The target was L-2-amino-thiazoline-4-carboxylic acid hydrolase from Eubacteriales, or possibly one domain of it. The site was a largely helical surface, with a hydrophobic patch bordered by loops and charged side chains.

Target sequence: MFLPAFKNLKFVDCNKPIYKKLMYWSFALSKKKCDEWDNFDMNVAPYKKDEPIYYEFTKCPIADFAREHNLSEVMPAMCNPDYTAMELIHARLVRKTTCANGCVCDYTIYGDKDEEYLKQHEEYIDDEGYRRNK

Starting minibinder, 94 residues: GSRALERILNFFKDILKKYPNVKNISLLASKPKEVERVLKKVGIYYLVEPEGDRSLFYLFANEPKGEKDIDPNFIFIFLDTAVEFLEYVEKFDQ

Predicted structure:
């Protein structure tokens, strides 16, 4: 689940502290919705200016639905666009699994200028078609 | 193609039916006329607005009363990328 709170995405730049903080608050709002709905289980790490944003889903009803109905082949198409969404706001997603291919959707969000950290987490496409990071 | 788009939109229709607390699914698309044609074919309620050089669709399980029914901070998919990926997979599975 990715929830950009902003229209006119071209002005959003996750490398800038104010947009990073606004992004964090968007994910914190999503956590409150997930707690109310009990369909998603979401955890959001506390905000720290000098650390990447981190959040995770430990339960995803979309993945559960696909699994229950033998539609798991669709799930890379549902999960992979999260990488594209982050790129549009000058961010880079580092994610090792999703609830569809593992136990957790783990989102670590860097700015696209954080090159030394991003080199440590090379992106690849696995045998099932998921975009992932090492 | 049209087959991959229809599969994705039917999947979203089923998600909206299964989970009534999901108020809408938001899709960003560059080919709005094709998306509207398929949404009408599969029978999904929607609202659409421009977003830069693309269109932002909001899909609903039930007929929306208006823009106040939109939850912009929930499920969001870049539709073009999802369709392109599914088309790629389908070519190798057939």
């Amino acid at each position: 689940m990715f929830l950009p709170a902003f229209k006119n995405l071209k002005f959003v730049d996750c490398n800038k502290p104010i947009y990073k903080k606004l992004m964090y608050w968007s994910f914190a709002l999503s956590k409150k919705k997930c707690d109310e709905w009990d369909n998603f289980d979401m955890n959001v790490a506390p905000y720290k200016k000098d650390e990447p944003i981190y959040y995770e889903f430990t339960k995803c009803p979309i993945a559960d639905f696909a699994r229950e109905h033998n539609l798991s082949e669709v799930m890379p198409a549902m999960c992979n666009p999260d990488y594209t969404a982050m790129e549009l706001i000058h961010a880079r997603l580092v994610r090792k699994t999703t609830c569809a291919n593992g136990c957790v959707c783990d989102y670590t969000i860097y700015g696209d200028k954080d090159e030394e950290y991003l080199k440590q987490h090379e992106e690849y496409i696995d045998d099932e078609g998921y975009r992932r990071n090492k | 193609g049209s087959r991959a788009l229809e599969r994705i939109l039917n999947f979203f229709k089923d998600i909206l039916k299964k989970y009534p607390n999901v108020k809408n699914i938001s899709l960003l698309a560059s080919k709005p006329k094709e998306v509207e044609r398929v949404l009408k074919k599969v029978g999904i309620y929607y609202l659409v607005e421009p977003e830069g050089d693309r269109s932002l669709f909001y899909l609903f399980a039930n007929e929306p009363k208006g823009e106040k029914d939109i939850d912009p901070n929930f499920i969001f998919i870049f539709l073009d990328t999802a369709v392109e990926f599914l088309e790629y997979v389908e070519k190798f599975d057939q």

All complexes were modeled, and every binding outcome is a prediction drawn from those models, not a measurement.

In the starting model, binder helix 1 laid Ile8, Phe11, Phe12 and Ile15 across a patch that included target Ile62, Phe65 and Met78. Each variant was built from and compared with the reference, the best design up to that point.

## Variant 1: D71K

The loop mutation D71K reduced predicted binding and was dropped. Binder Asp71 had formed a salt bridge with target Lys33. A lysine there may have been repelled, but the complex could not be modeled reliably, leaving its contacts unknown.

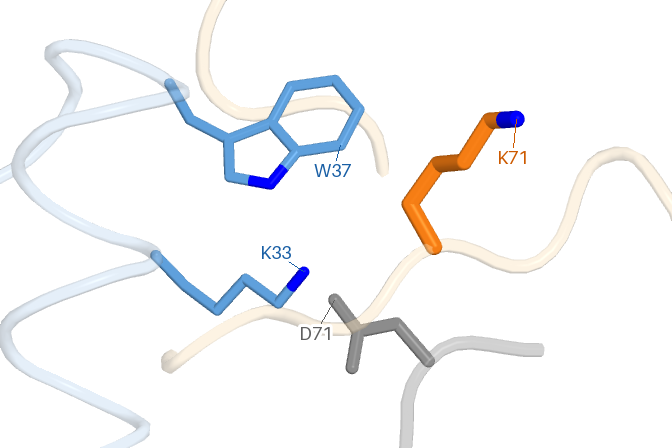
D71K near target Lys33 and Trp37, with the old side chain gray, the new one orange and target residues blue. Each close-up shows one of several predicted models, with close polar atoms joined by dashes; the text goes by what most predictions agree on, which may be fewer bonds.

## Variant 2: D93R

With D93R in helix 3, predicted binding was stronger, and this variant became the reference. Binder Asp93 had sat near the similarly charged target Glu73, whereas arginine rested against it. Relief of repulsion probably helped. Binder Phe76 also gained a backbone hydrogen bond with target Met1.

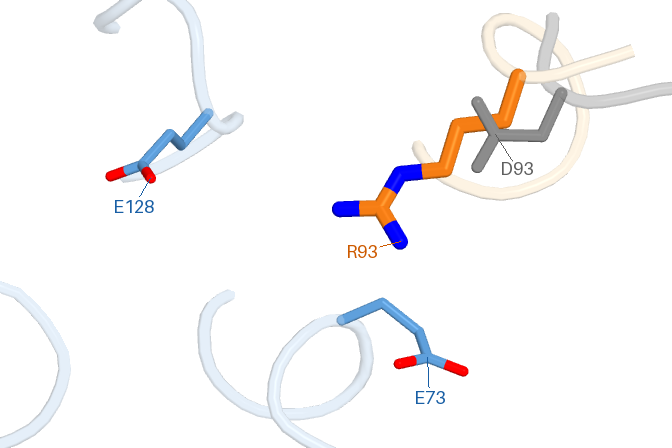
D93R with target Glu73 and Glu128.

## Variant 3: F12L, N21R, D71T

Together, F12L, N21R and D71T left predicted binding unchanged and were not kept. In helix 1, Leu12 only grazed target Met78, where phenylalanine had packed. In the binder's loops, Arg21 lay against target Trp37 and hydrogen-bonded to the Glu36 backbone, while Thr71 gave up the salt bridge to target Lys33. Gains may have offset losses, or these contacts may have mattered little.

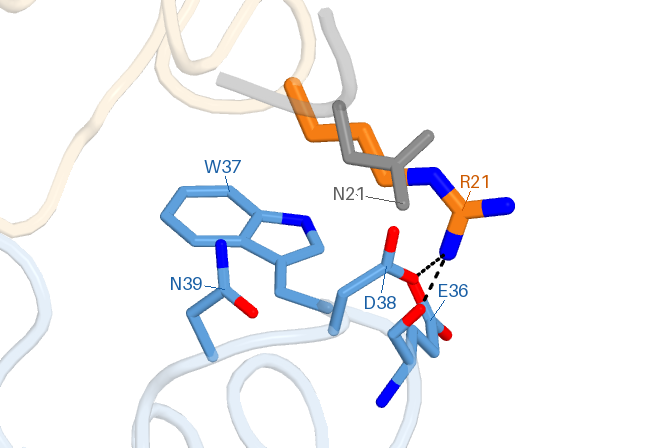
N21R with target Glu36, Trp37, Asp38 and Asn39.

## Variant 4: I15F

The predicted effect of I15F in helix 1 was neutral, so isoleucine stayed. The larger ring preserved contact with target Ile62 and Phe65 and reached Pro61, but binder Phe76 lost its backbone bond to target Met1.

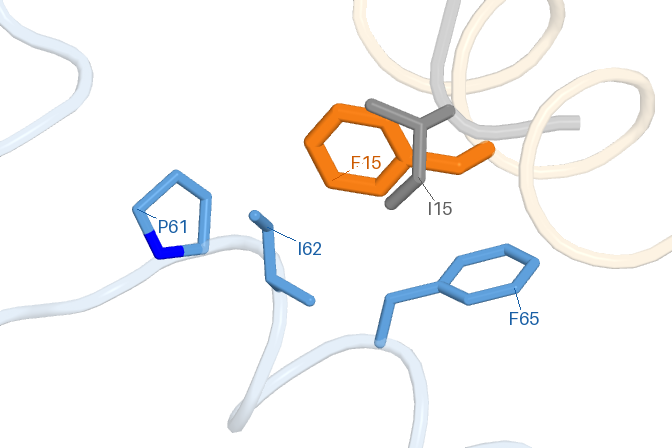
I15F with target Pro61, Ile62 and Phe65.

## Variant 5: F74G, F78E, F85D

The combination of F74G, F78E and F85D greatly improved predicted binding and became the reference. In the binder loop, Gly74 gave up most of the ring's packing against target Lys33 and Trp37. In strand 4, Phe78 had lain against target Thr84 and Leu88, whereas glutamate hydrogen-bonded to Thr84 and touched Ala85. In helix 3, Asp85 kept contact with target Ala77 and formed a hydrogen bond to Asn80.

Binder Ile77 also met target Pro81, and binder Glu51 and Thr81 gained hydrogen bonds to the target's Leu9 backbone and Thr84, respectively. Removing bulky rings may have let the binder settle against this partly polar surface, although no single mutation could be credited.

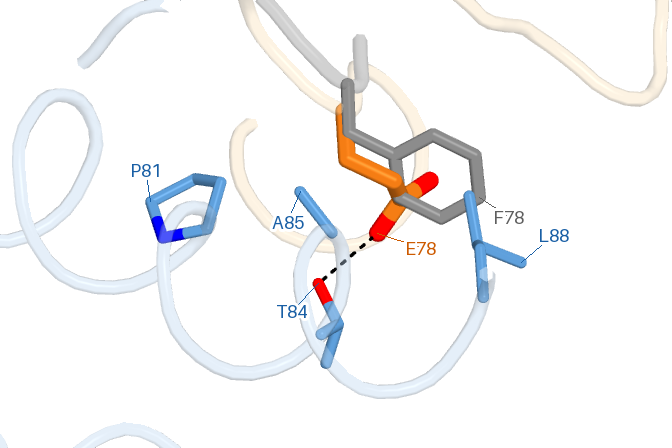
F78E with target Pro81, Thr84, Ala85 and Leu88.

## Variant 6: D85T

D85T was predicted to strengthen binding and was carried into the reference. Threonine lost aspartate's hydrogen bond to target Asn80 but nestled against Pro76, Ala77 and Asn80. Nearby, binder Ile77, Thr81 and Ala82 gained packing against target Met78, Asn80 and Ala77, respectively. A compact, uncharged side chain with a methyl group apparently suited this close approach of helix 3.

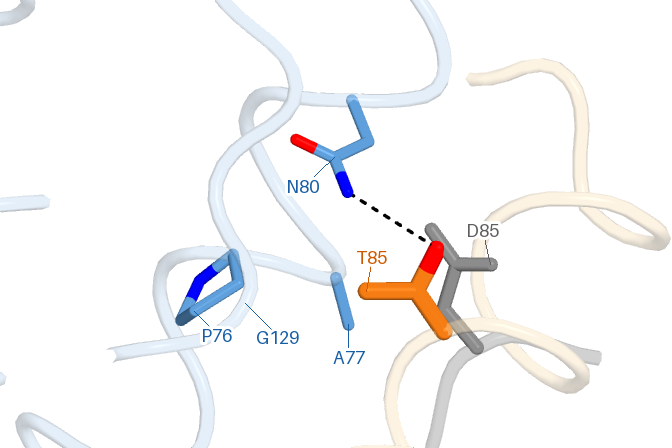
D85T with target Pro76, Ala77, Asn80 and Gly129.

## Variant 7: R54M

R54M in strand 3 ranked level with the reference and was set aside. Arginine had only brushed target Leu88, and methionine found no consistent partner, suggesting a peripheral position.

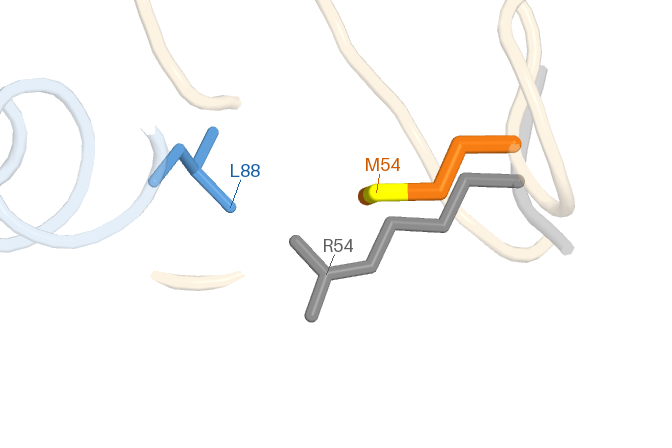
R54M with target Leu88.

## Variant 8: I75L, F76W, T85L

Predicted binding was much weaker with I75L, F76W and T85L, and all were discarded. Binder Leu75 traded target Phe40 for Met1, binder Trp76 traded target Ala85 for Pro81 and Thr84, and binder Leu85 left target Ala77 and Asn80 for Val74.

The whole binder shifted, and helix 1 lost the contacts of Ile8 with target Met78, Phe11 with target Ile62, and Arg7 with target Glu73. Larger or differently branched side chains may have pushed it out of place, but their individual effects were not separated.

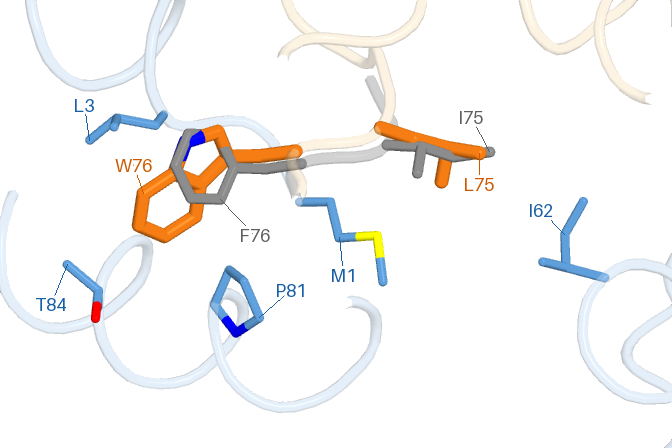
F76W and I75L with target Met1, Leu3, Ile62, Pro81 and Thr84, the old binder superposed on the new pose.

## Variant 9: I8L

I8L in helix 1 made no appreciable difference to predicted binding and was not retained. Isoleucine had packed against target Met78, while leucine merely skimmed Val74, Ala77 and Met78. Neighboring hydrophobic residues of the binder may have sufficed to cover the patch.

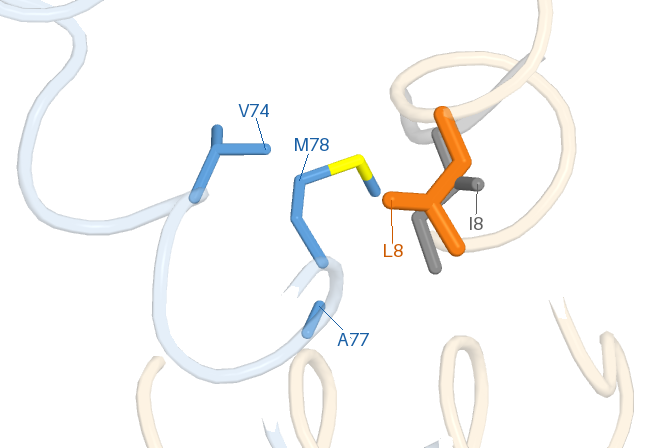
I8L with target Val74, Ala77 and Met78.

## Variant 10: N21L, E78Q, T85N

The joint predicted effect of N21L, E78Q and T85N was negative, and the reference stood. Binder Leu21 lost contact with target Trp37, and Gln78 lacked the hydrogen bond to target Thr84. Binder Asn85 hydrogen-bonded to target Asn80 but no longer packed against Pro76. Its contacts resembled those of the earlier aspartate, making the loss of threonine a plausible but unproven cause.

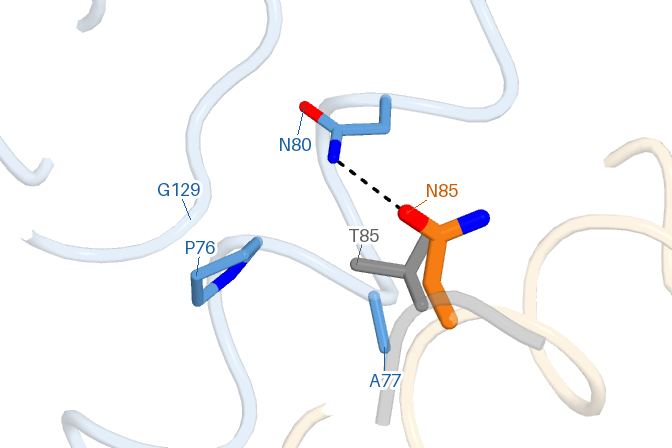
T85N with target Pro76, Ala77, Asn80 and Gly129.

## Variant 11: E90R

Predicted binding was unchanged by E90R in helix 3, which was not adopted. Arginine replaced a like-charge approach to target Glu73 with a salt bridge, but binder Arg7 lost its own bridge to that residue. One pairing seemingly displaced the other.

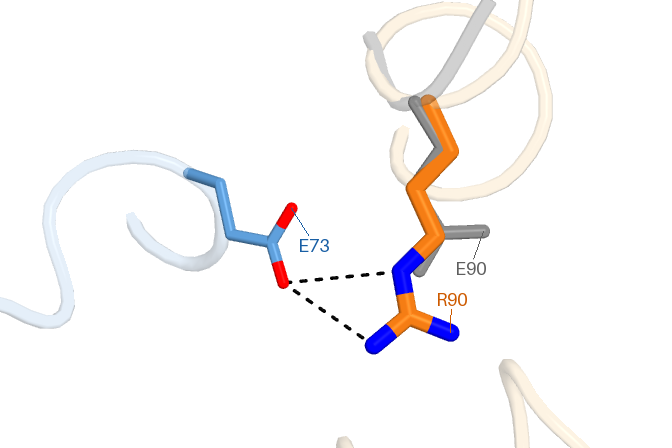
E90R with target Glu73.

## Variant 12: E51N

The strand 2 mutation E51N ranked neither better nor worse, so glutamate remained. Hydrogen bonds to the target backbone at Asn8 and Leu9 gave way to bonding at Phe6, suggesting that this loop could accommodate either polar side chain.

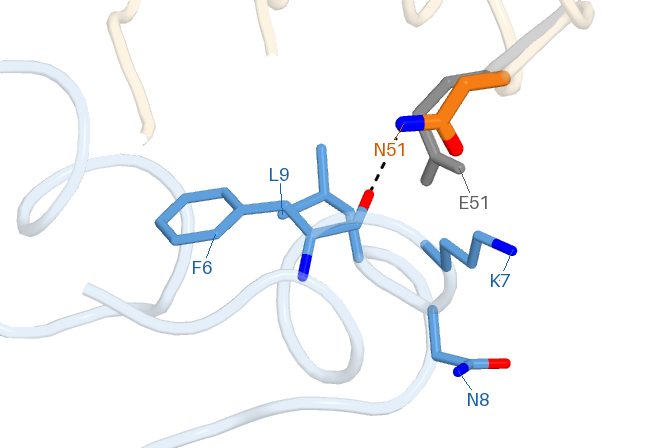
E51N with target Phe6, Lys7, Asn8 and Leu9.

## Variant 13: E78Q

Alone, E78Q had a neutral predicted effect and was not kept. Glutamine lost the hydrogen bond to target Thr84 and touched that helix only lightly. The bond therefore appeared dispensable, and E78Q by itself was unlikely to explain variant 10.

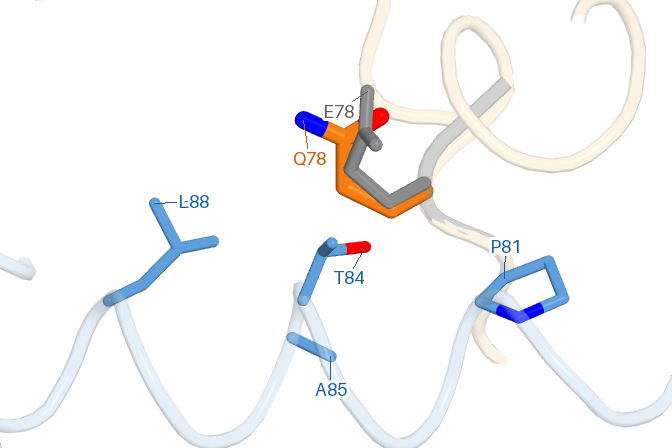
E78Q with target Pro81, Thr84, Ala85 and Leu88.

## Variant 14: E78P

E78P ranked about the same as the reference, which was retained. Proline could not form glutamate's side-chain hydrogen bond but fitted against target Pro81, Thr84 and Ala85. A negative charge again seemed unnecessary here.

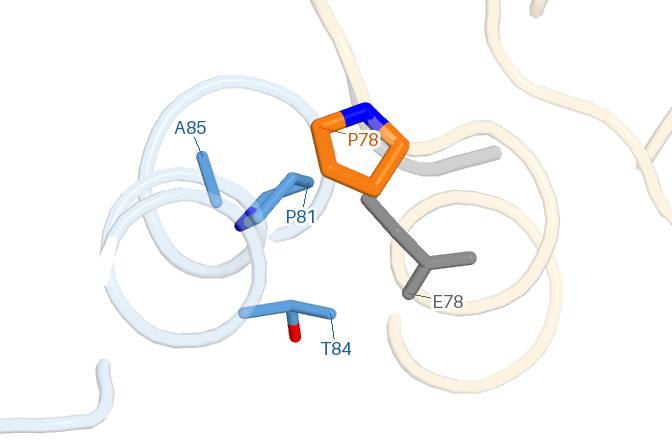
E78P with target Pro81, Thr84 and Ala85.

## Variant 15: R7K

Predicted binding held steady with R7K in helix 1, and arginine was kept. Both side chains formed a salt bridge with target Glu73, so either positive group appeared adequate.

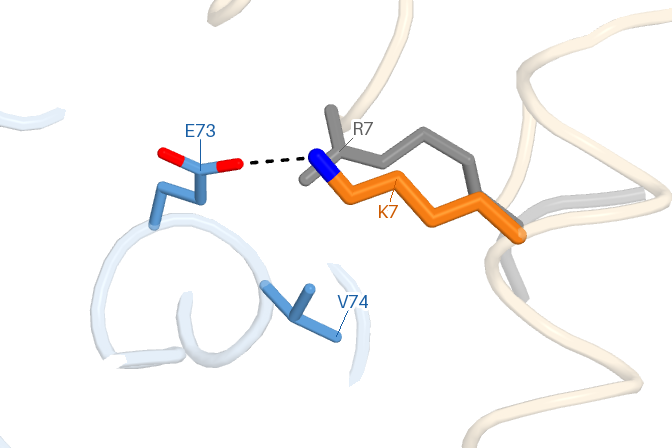
R7K with target Glu73 and Val74.

## Variant 16: T81S

T81S in helix 3 was predicted neither to strengthen nor to weaken binding and was not carried forward. Serine, lacking threonine's methyl group, lost contact with target Asn80. It preserved the packing against target Pro81 and the hydrogen bond to Thr84, which may explain the tolerance.

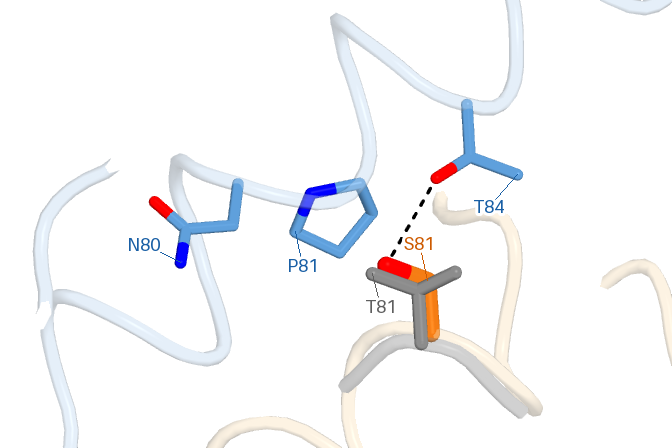
T81S with target Asn80, Pro81 and Thr84.

## Final design and target preferences

The best design was variant 6, which carried F74G, F78E, F85T and D93R. It ranked far better than the start, and its interface was predicted with confidence.

Final sequence: GSRALERILNFFKDILKKYPNVKNISLLASKPKEVERVLKKVGIYYLVEPEGDRSLFYLFANEPKGEKDIDPNGIFIELDTAVETLEYVEKFRQ

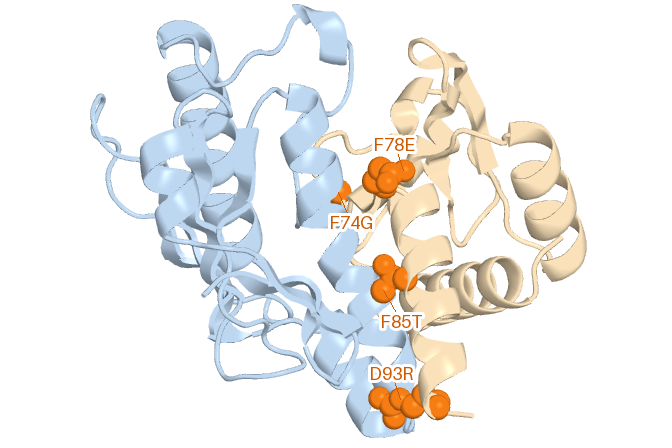
The final complex, with the target pale blue, the binder pale orange and side chains differing from the start as orange spheres.

The predictions favored a binder whose hydrophobic helix face, centered on Phe11 with Ile8, Phe12 and Ile15, covered target Ile62, Phe65 and Met78. Binder Tyr19, Ile75, Phe76 and Ile77 extended this packing. Phe11, Tyr19 and Ile77 were never mutated, so their roles were inferred from contacts alone.

Against the target stretch from Pro76 to Ala85, compact side chains were favored: threonine at binder position 85, threonine or serine at 81, and glutamate, glutamine or proline at 78. Near target Glu73, arginine ranked above aspartate at binder position 93 and either arginine or lysine served at 7, but another arginine at 90 added nothing.

The predictions argued against lysine at binder position 71 facing target Lys33, against keeping phenylalanines at binder positions 74, 78 and 85 together, and against the combinations I75L/F76W/T85L and N21L/E78Q/T85N. Overall, they appeared to reward close fit and compatible charge more than any individual hydrogen bond.